# Single-residue changes in a minibinder against a DEK-C domain-containing protein

The starting design is a helical minibinder of 64 residues, and modelling does not settle on how it sits against its target. That target is a DEK-C domain-containing protein from Sapindales, possibly a single domain of it.

Target sequence: MEVEIDKKTKREIKKTVKKILKGCSLNTMTEKSVREKASAELDLDIDLNDASYKAIVSECVEEFLVKAKAESEEKRAQLQRPTTT

Starting binder sequence: SPRKRRHIRTARNLIRRAEREGRPANARVFRNTLRVVLAAPDTEDALEQARTRIRFAIVGALQQ

Predicted starting complex, target first:
């Protein structure tokens, strides 16, 4: 049986996941550790393996990593902007 | 499993690239990543966690 998470709670999860990802070393993180930290911070009464919860966190992580990668690549390009041969 | 082998190959390639570029801190991160991938069981959840661990490591290396 699938648990449905309301829009307000989904919004809070997304906000908290972004906060966690900005404040932690990405080299040591996993999606499971992100779910654990967000659940603890929001005091969620949701199974960490809940399919809806995992989907919300996975989407937020994916969006964050795409954005962070693009920002890092853009900054590196700016540092090398003078010339290419 | 094919997914696990792909993750292993990806991690090994990242290690070799970091070593060629003279980036031992990144190589260390990617070696730790390979260790996690090798230890992962062949379950859907564990292989998805391994994929995510690799993606976190790549972005973390770009930010250094």
């Amino acid at each position: 049986m699938e648990v449905e998470i309301d829009k307000k709670t989904k919004r809070e999860i997304k906000k908290t996941v972004k906060k966690i990802l900005k404040g932690c070393s990405l080299n040591t993180m996993t999606e499971k550790s992100v779910r654990e930290k967000a659940s603890a911070e929001l005091d969620l009464d949701i199974d960490l393996n809940d399919a809806s919860y995992k989907a919300i966190v996975s989407e937020c992580v994916e969006e964050f990593l795409v954005k962070a990668k693009a920002e890092s690549e853009e900054k590196r390009a700016q540092l090398q902007r003078p010339t290419t041969t | 499993s094919p997914r696990k082998r792909r993750h292993i190959r990806t991690a090994r390639n990242l290690i070799r690239r970091a070593e060629r570029e003279g980036r031992p801190a990144n190589a260390r991160v990617f070696r730790n990543t390979l260790r996690v991938v090798l230890a992962a069981p062949d379950t859907e959840d564990a292989l998805e966690q391994a994929r995510t661990r690799i993606r976190f490591a790549i972005v973390g290396a770009l930010q250094q």

Every structure here, and every gain, loss or neutral effect, is computed rather than measured. Each variant makes one change to the best design so far.

## 1. R55E

Binder R55, in helix 3, has no reliable partners because the starting placement is uncertain. With glutamate, predicted binding is essentially unchanged, and the change is dropped. E55 lies against target L65, a contact that brings no evident benefit.

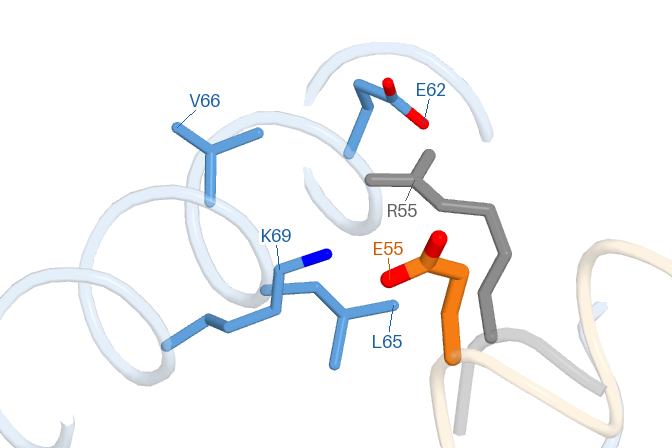
R55E, with the old side chain in gray, the new one in orange, and target E62, L65, V66 and K69 in blue. Only one of the repeated predictions is pictured each time, with dashes for its possible hydrogen bonds; the text goes by what most predictions agree on, which may be fewer bonds.

## 2. T52K

Lysine replaces binder T52, another helix 3 residue with undefined contacts. The variant ranks about level with the start and is set aside. K52 rests against target E31, forms a salt bridge with it and hydrogen-bonds to target S58. The cost of ordering a long, flexible side chain may offset these interactions.

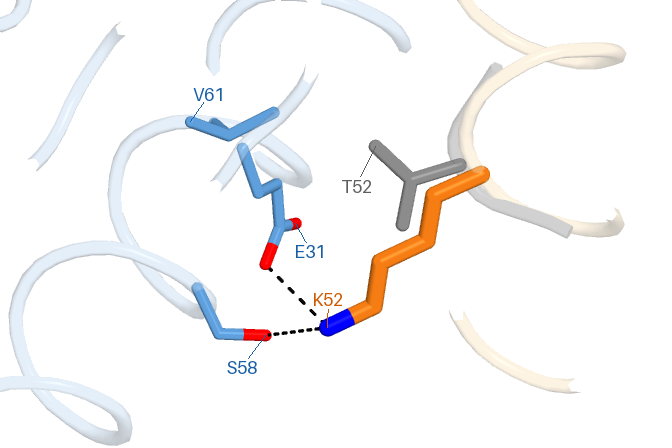
T52K with target E31, S58 and V61.

## 3. F56W

Binder F56 in helix 3, whose partners are likewise unresolved, becomes tryptophan. This is expected to hurt, so phenylalanine stays. The complex still lacks a dependable arrangement, leaving no contacts to explain the decline.

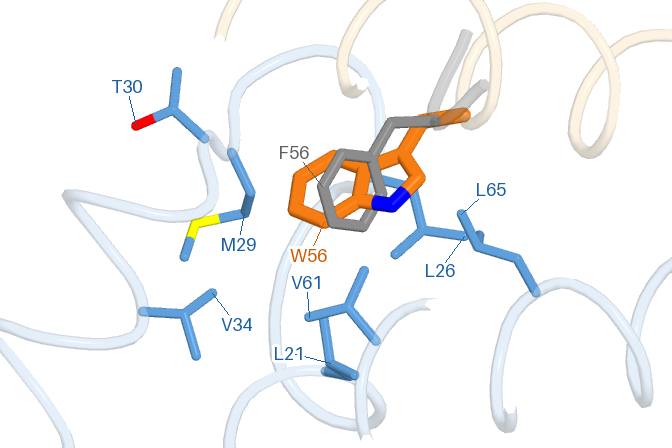
F56W among target residues including L21, L26, M29, V61 and L65.

## 4. T52S

Serine removes a methyl group from binder T52, still without assigned contacts. The variant ranks far better and becomes the best design so far. S52 sits against target T30 and hydrogen-bonds to the backbone of target E31. A small, unbranched side chain probably lets helix 3 approach closely enough for the hydroxyl to reach the main chain, a fit that threonine and lysine may not allow.

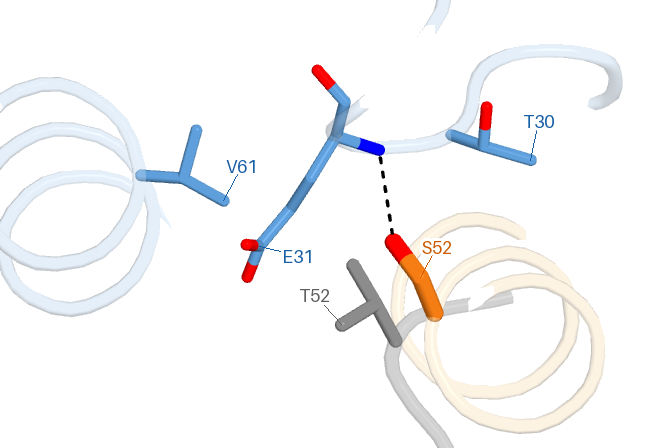
T52S beside target T30, E31 and V61.

## 5. G60W

Binder G60 in helix 3, which only grazes target L26 and N27, becomes tryptophan. Predicted binding is improved, and the change is carried forward with T52S. W60 packs against both loop residues and hydrogen-bonds to N27, while binder L62 gains contact with target K69. The broad indole ring likely covers surface that glycine leaves exposed, and replacing glycine may also steady the helix.

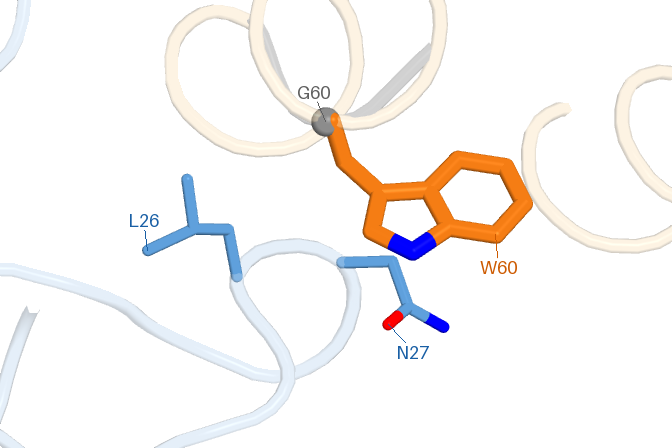
G60W with target L26 and N27.

## 6. R55K

Lysine replaces binder R55, which now forms a salt bridge with target E62 and leans on target L65. The ranking hardly moves, and arginine is retained. K55 keeps the salt bridge but loses the leucine contact, suggesting that this packing contributes little.

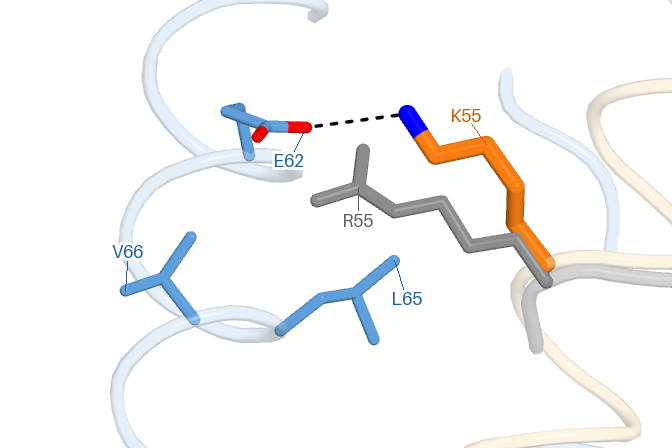
R55K near target E62, L65 and V66.

## 7. Q63Y

Near the end of helix 3, binder Q63 brushes target L26, A68 and S72. A tyrosine here is inferior by the score and is not kept. Y63 packs against L26 and A68, binder S52 gains contact with target E31, and binder R23 is no longer near the like-charged target R76. These apparently favorable shifts do not explain the result.

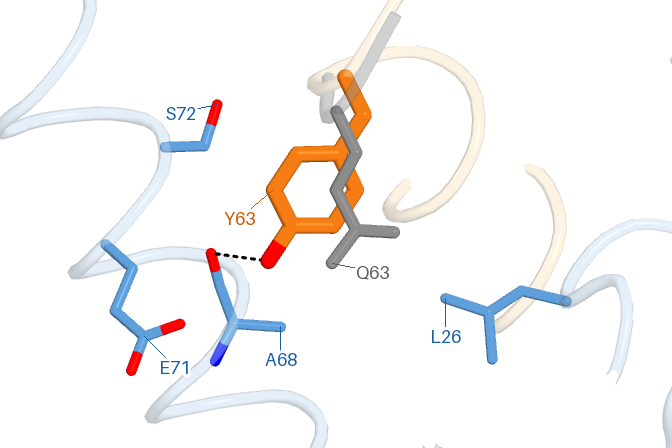
Q63Y with target L26, A68, E71 and S72.

## 8. V59I

Isoleucine adds one carbon to binder V59, which sits in helix 3 against target L65 and A68. The change is predicted to impair binding severely and is discarded. I59 contacts target L26, F64 and L65, while binder R55 and F56 both lose L65 and pick up target E31 and V34, respectively. Binder Q49 loses its hydrogen bond to the backbone of target K32, and binder R17 approaches the like-charged target R76. The extra bulk seems to push the helix out of a snug fit.

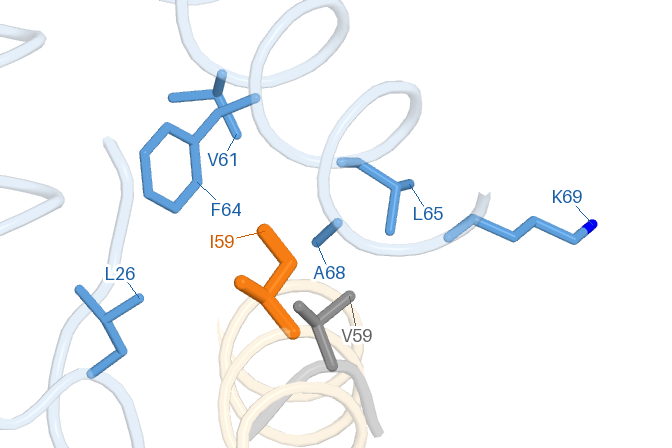
V59I among target L26, V61, F64, L65, A68 and K69.

## 9. V29T

In helix 2, binder V29 rests on target N27 and is changed to threonine. The variant ranks better, so V29T joins T52S and G60W. T29 hydrogen-bonds to N27. Threonine keeps valine's shape but trades a methyl for a hydroxyl, which plausibly suits the polar amide of asparagine.

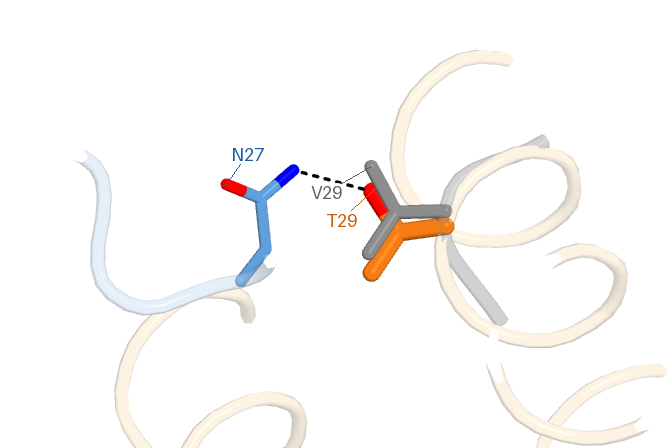
V29T beside target N27.

## 10. A61Y

Tyrosine replaces binder A61, a helix 3 residue in marginal contact with target R76. Predicted binding is greatly reduced, and alanine stays. Y61 engages R76 no more closely. Meanwhile, binder E48 loses its salt bridge with target K54, and binder R53 loses its contacts with target T28 and the N27 backbone. Accommodating the large ring may displace the helix.

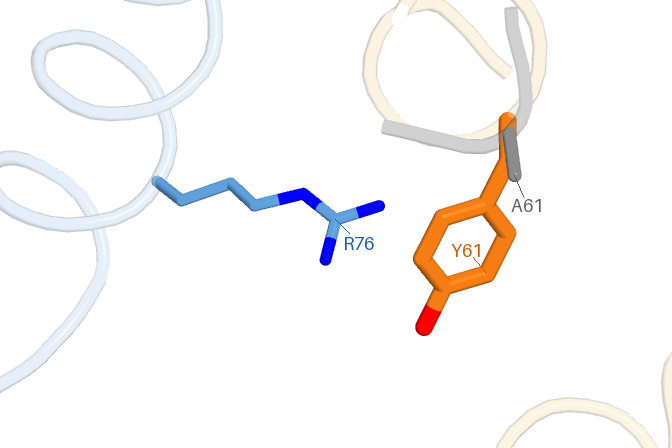
A61Y with target R76.

## 11. V59I

Isoleucine is now tested in the design carrying V29T, where binder V59 contacts target L65. The variant ranks far worse, and valine is kept. I59 touches target L26 as well as L65, with no contacts shifting elsewhere. Crowding would fit both isoleucine results, although the contacts alone do not account for this one.

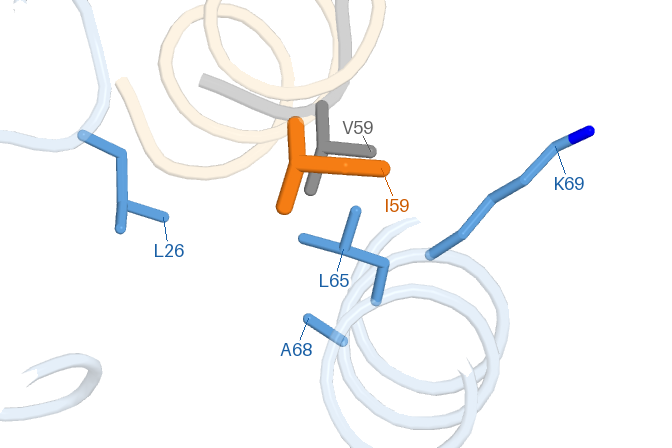
V59I with target L26, L65, A68 and K69.

## 12. R17I

Binder R17, in helix 1, has no persistent contact with the target. Changing it to isoleucine is neutral by the score and is not adopted. I17 also stays clear of the target, which probably explains the tolerance. The salt bridge from binder E48 to target K54 disappears without evident cost.

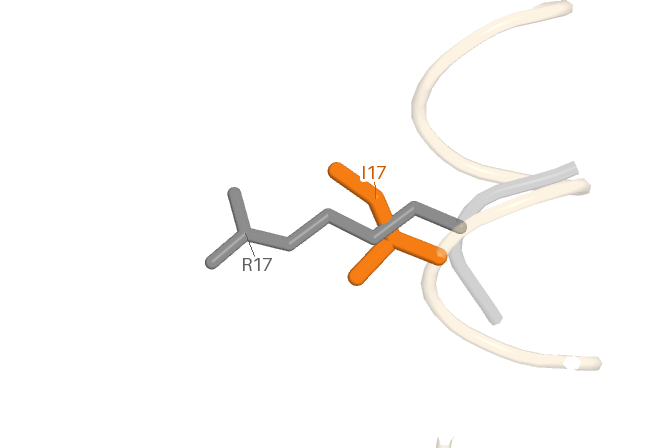
R17I, with no target residue near enough to draw.

## 13. Q49E

Glutamate replaces binder Q49 in helix 3, which hydrogen-bonds to target T30 and the K32 backbone and also lies against K32. Predicted binding stays about the same, so glutamine remains. E49 preserves these interactions and adds packing against T30, though binder E48 loses target K54 and binder R53 loses target T28. The two similarly shaped side chains can both accept hydrogen bonds, which may make them interchangeable.

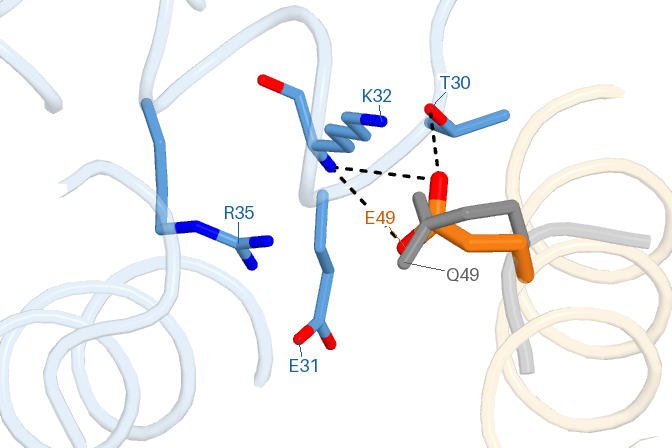
Q49E near target T30, E31, K32 and R35.

## 14. A25E

Binder A25 in helix 2, which has no stable target partner, becomes glutamate. The change is expected neither to help nor to hurt and is left out. E25 finds no partner either, so its charge is presumably too remote to matter.

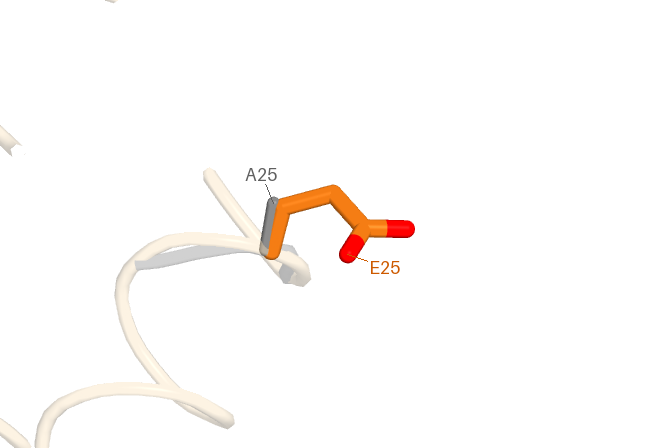
A25E, with no target residue within drawing distance.

## 15. R55K

Lysine is tested with V29T present, where binder R55 still pairs with target E62 and touches target L65. The two designs rank about equally, and arginine stays. K55 holds the salt bridge and gives up L65, while binder R53 loses target T28. Either positive side chain appears adequate.

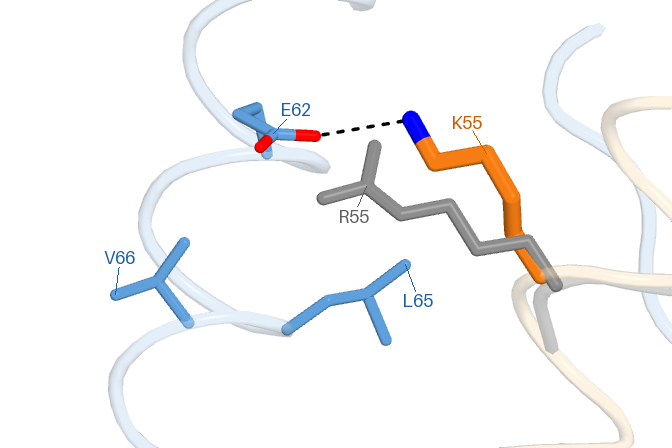
R55K with target E62, L65 and V66.

## 16. R53Y

Binder R53 in helix 3 hydrogen-bonds to the backbone of target N27 and lies along target T28 and T30. With tyrosine, the design ranks worse, and the change is rejected. Y53 keeps the hydrogen bond and T30 but loses T28, while binder V59 gains target L26. A rigid ring may follow this polar loop less well than arginine. Losing T28 is unlikely to be the whole reason, since neutral variants lose it too.

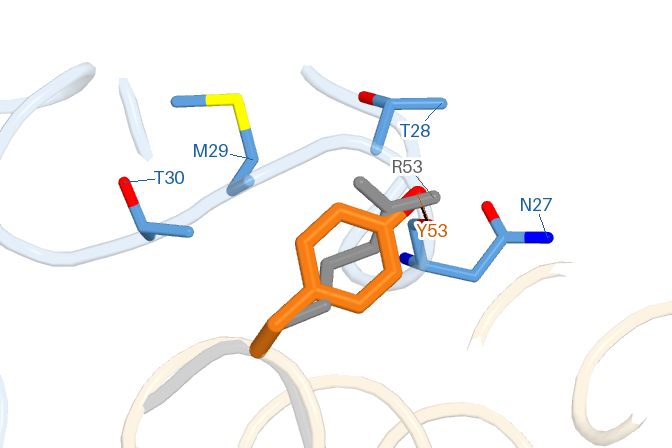
R53Y beside target N27, T28, M29 and T30.

## 17. S52N

Asparagine replaces binder S52, which nestles against target T30 and E31 and hydrogen-bonds to the E31 backbone. Predicted binding falls sharply, so serine is retained. N52 still touches and hydrogen-bonds to E31, but the backbone bond and T30 packing are gone. Binder E48, Q49 and R53 lose interactions with target K54, T30 and T28, respectively, while binder V59 and L62 gain contacts. The larger side chain may tilt the early part of helix 3 away from the target.

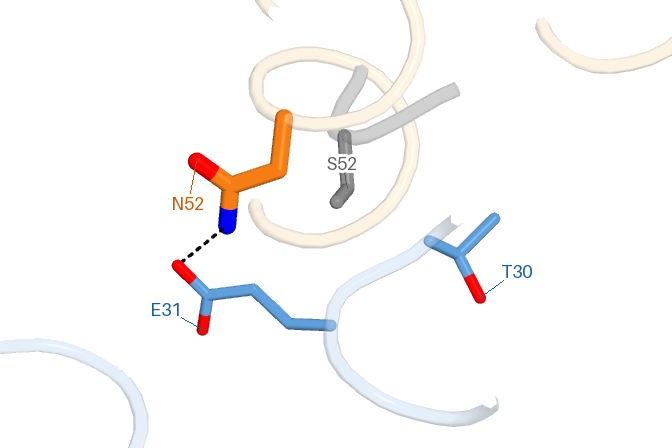
S52N with target T30 and E31.

## The final design and what the target favors

The best design overall carries T52S, G60W and V29T. It ranks far better than the start, and its interface is predicted with confidence.

Final binder sequence: SPRKRRHIRTARNLIRRAEREGRPANARTFRNTLRVVLAAPDTEDALEQARSRIRFAIVWALQQ

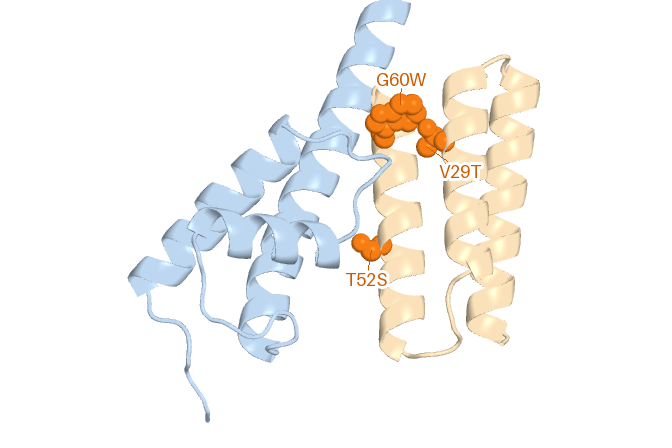
The final complex, with the target in pale blue, the binder in pale orange and the side chains that differ from the start as orange spheres.

The predictions favor an interface carried by binder helix 3. At its center, F56 sits among target L21, L26, M29, T30, E31, V61 and L65, with a compact valine at binder position 59 against L65. A small hydroxyl side chain at position 52 reaches the backbone of target E31. The target loop around N27 is best served by a large aromatic at binder position 60, a flexible arginine at 53 and, from helix 2, a hydrogen-bonding threonine at 29.

The edges appear more tolerant. Binder position 49 accepts glutamine or glutamate, and position 55 accepts arginine or lysine opposite target E62. Binder D45 and E48 pair with target K32 and K54, and binder L62 contacts target K69 and R76, although none of these binder positions is tested directly. The changes at positions 17 and 25, away from the interface, make little difference.

The predictions disfavor added bulk in the form of asparagine at binder position 52, isoleucine at 59, tyrosine at 53, 61 or 63 and, in the starting design at least, tryptophan at 56. Overall, they favor a close fit with matched polar groups over simply adding contacts.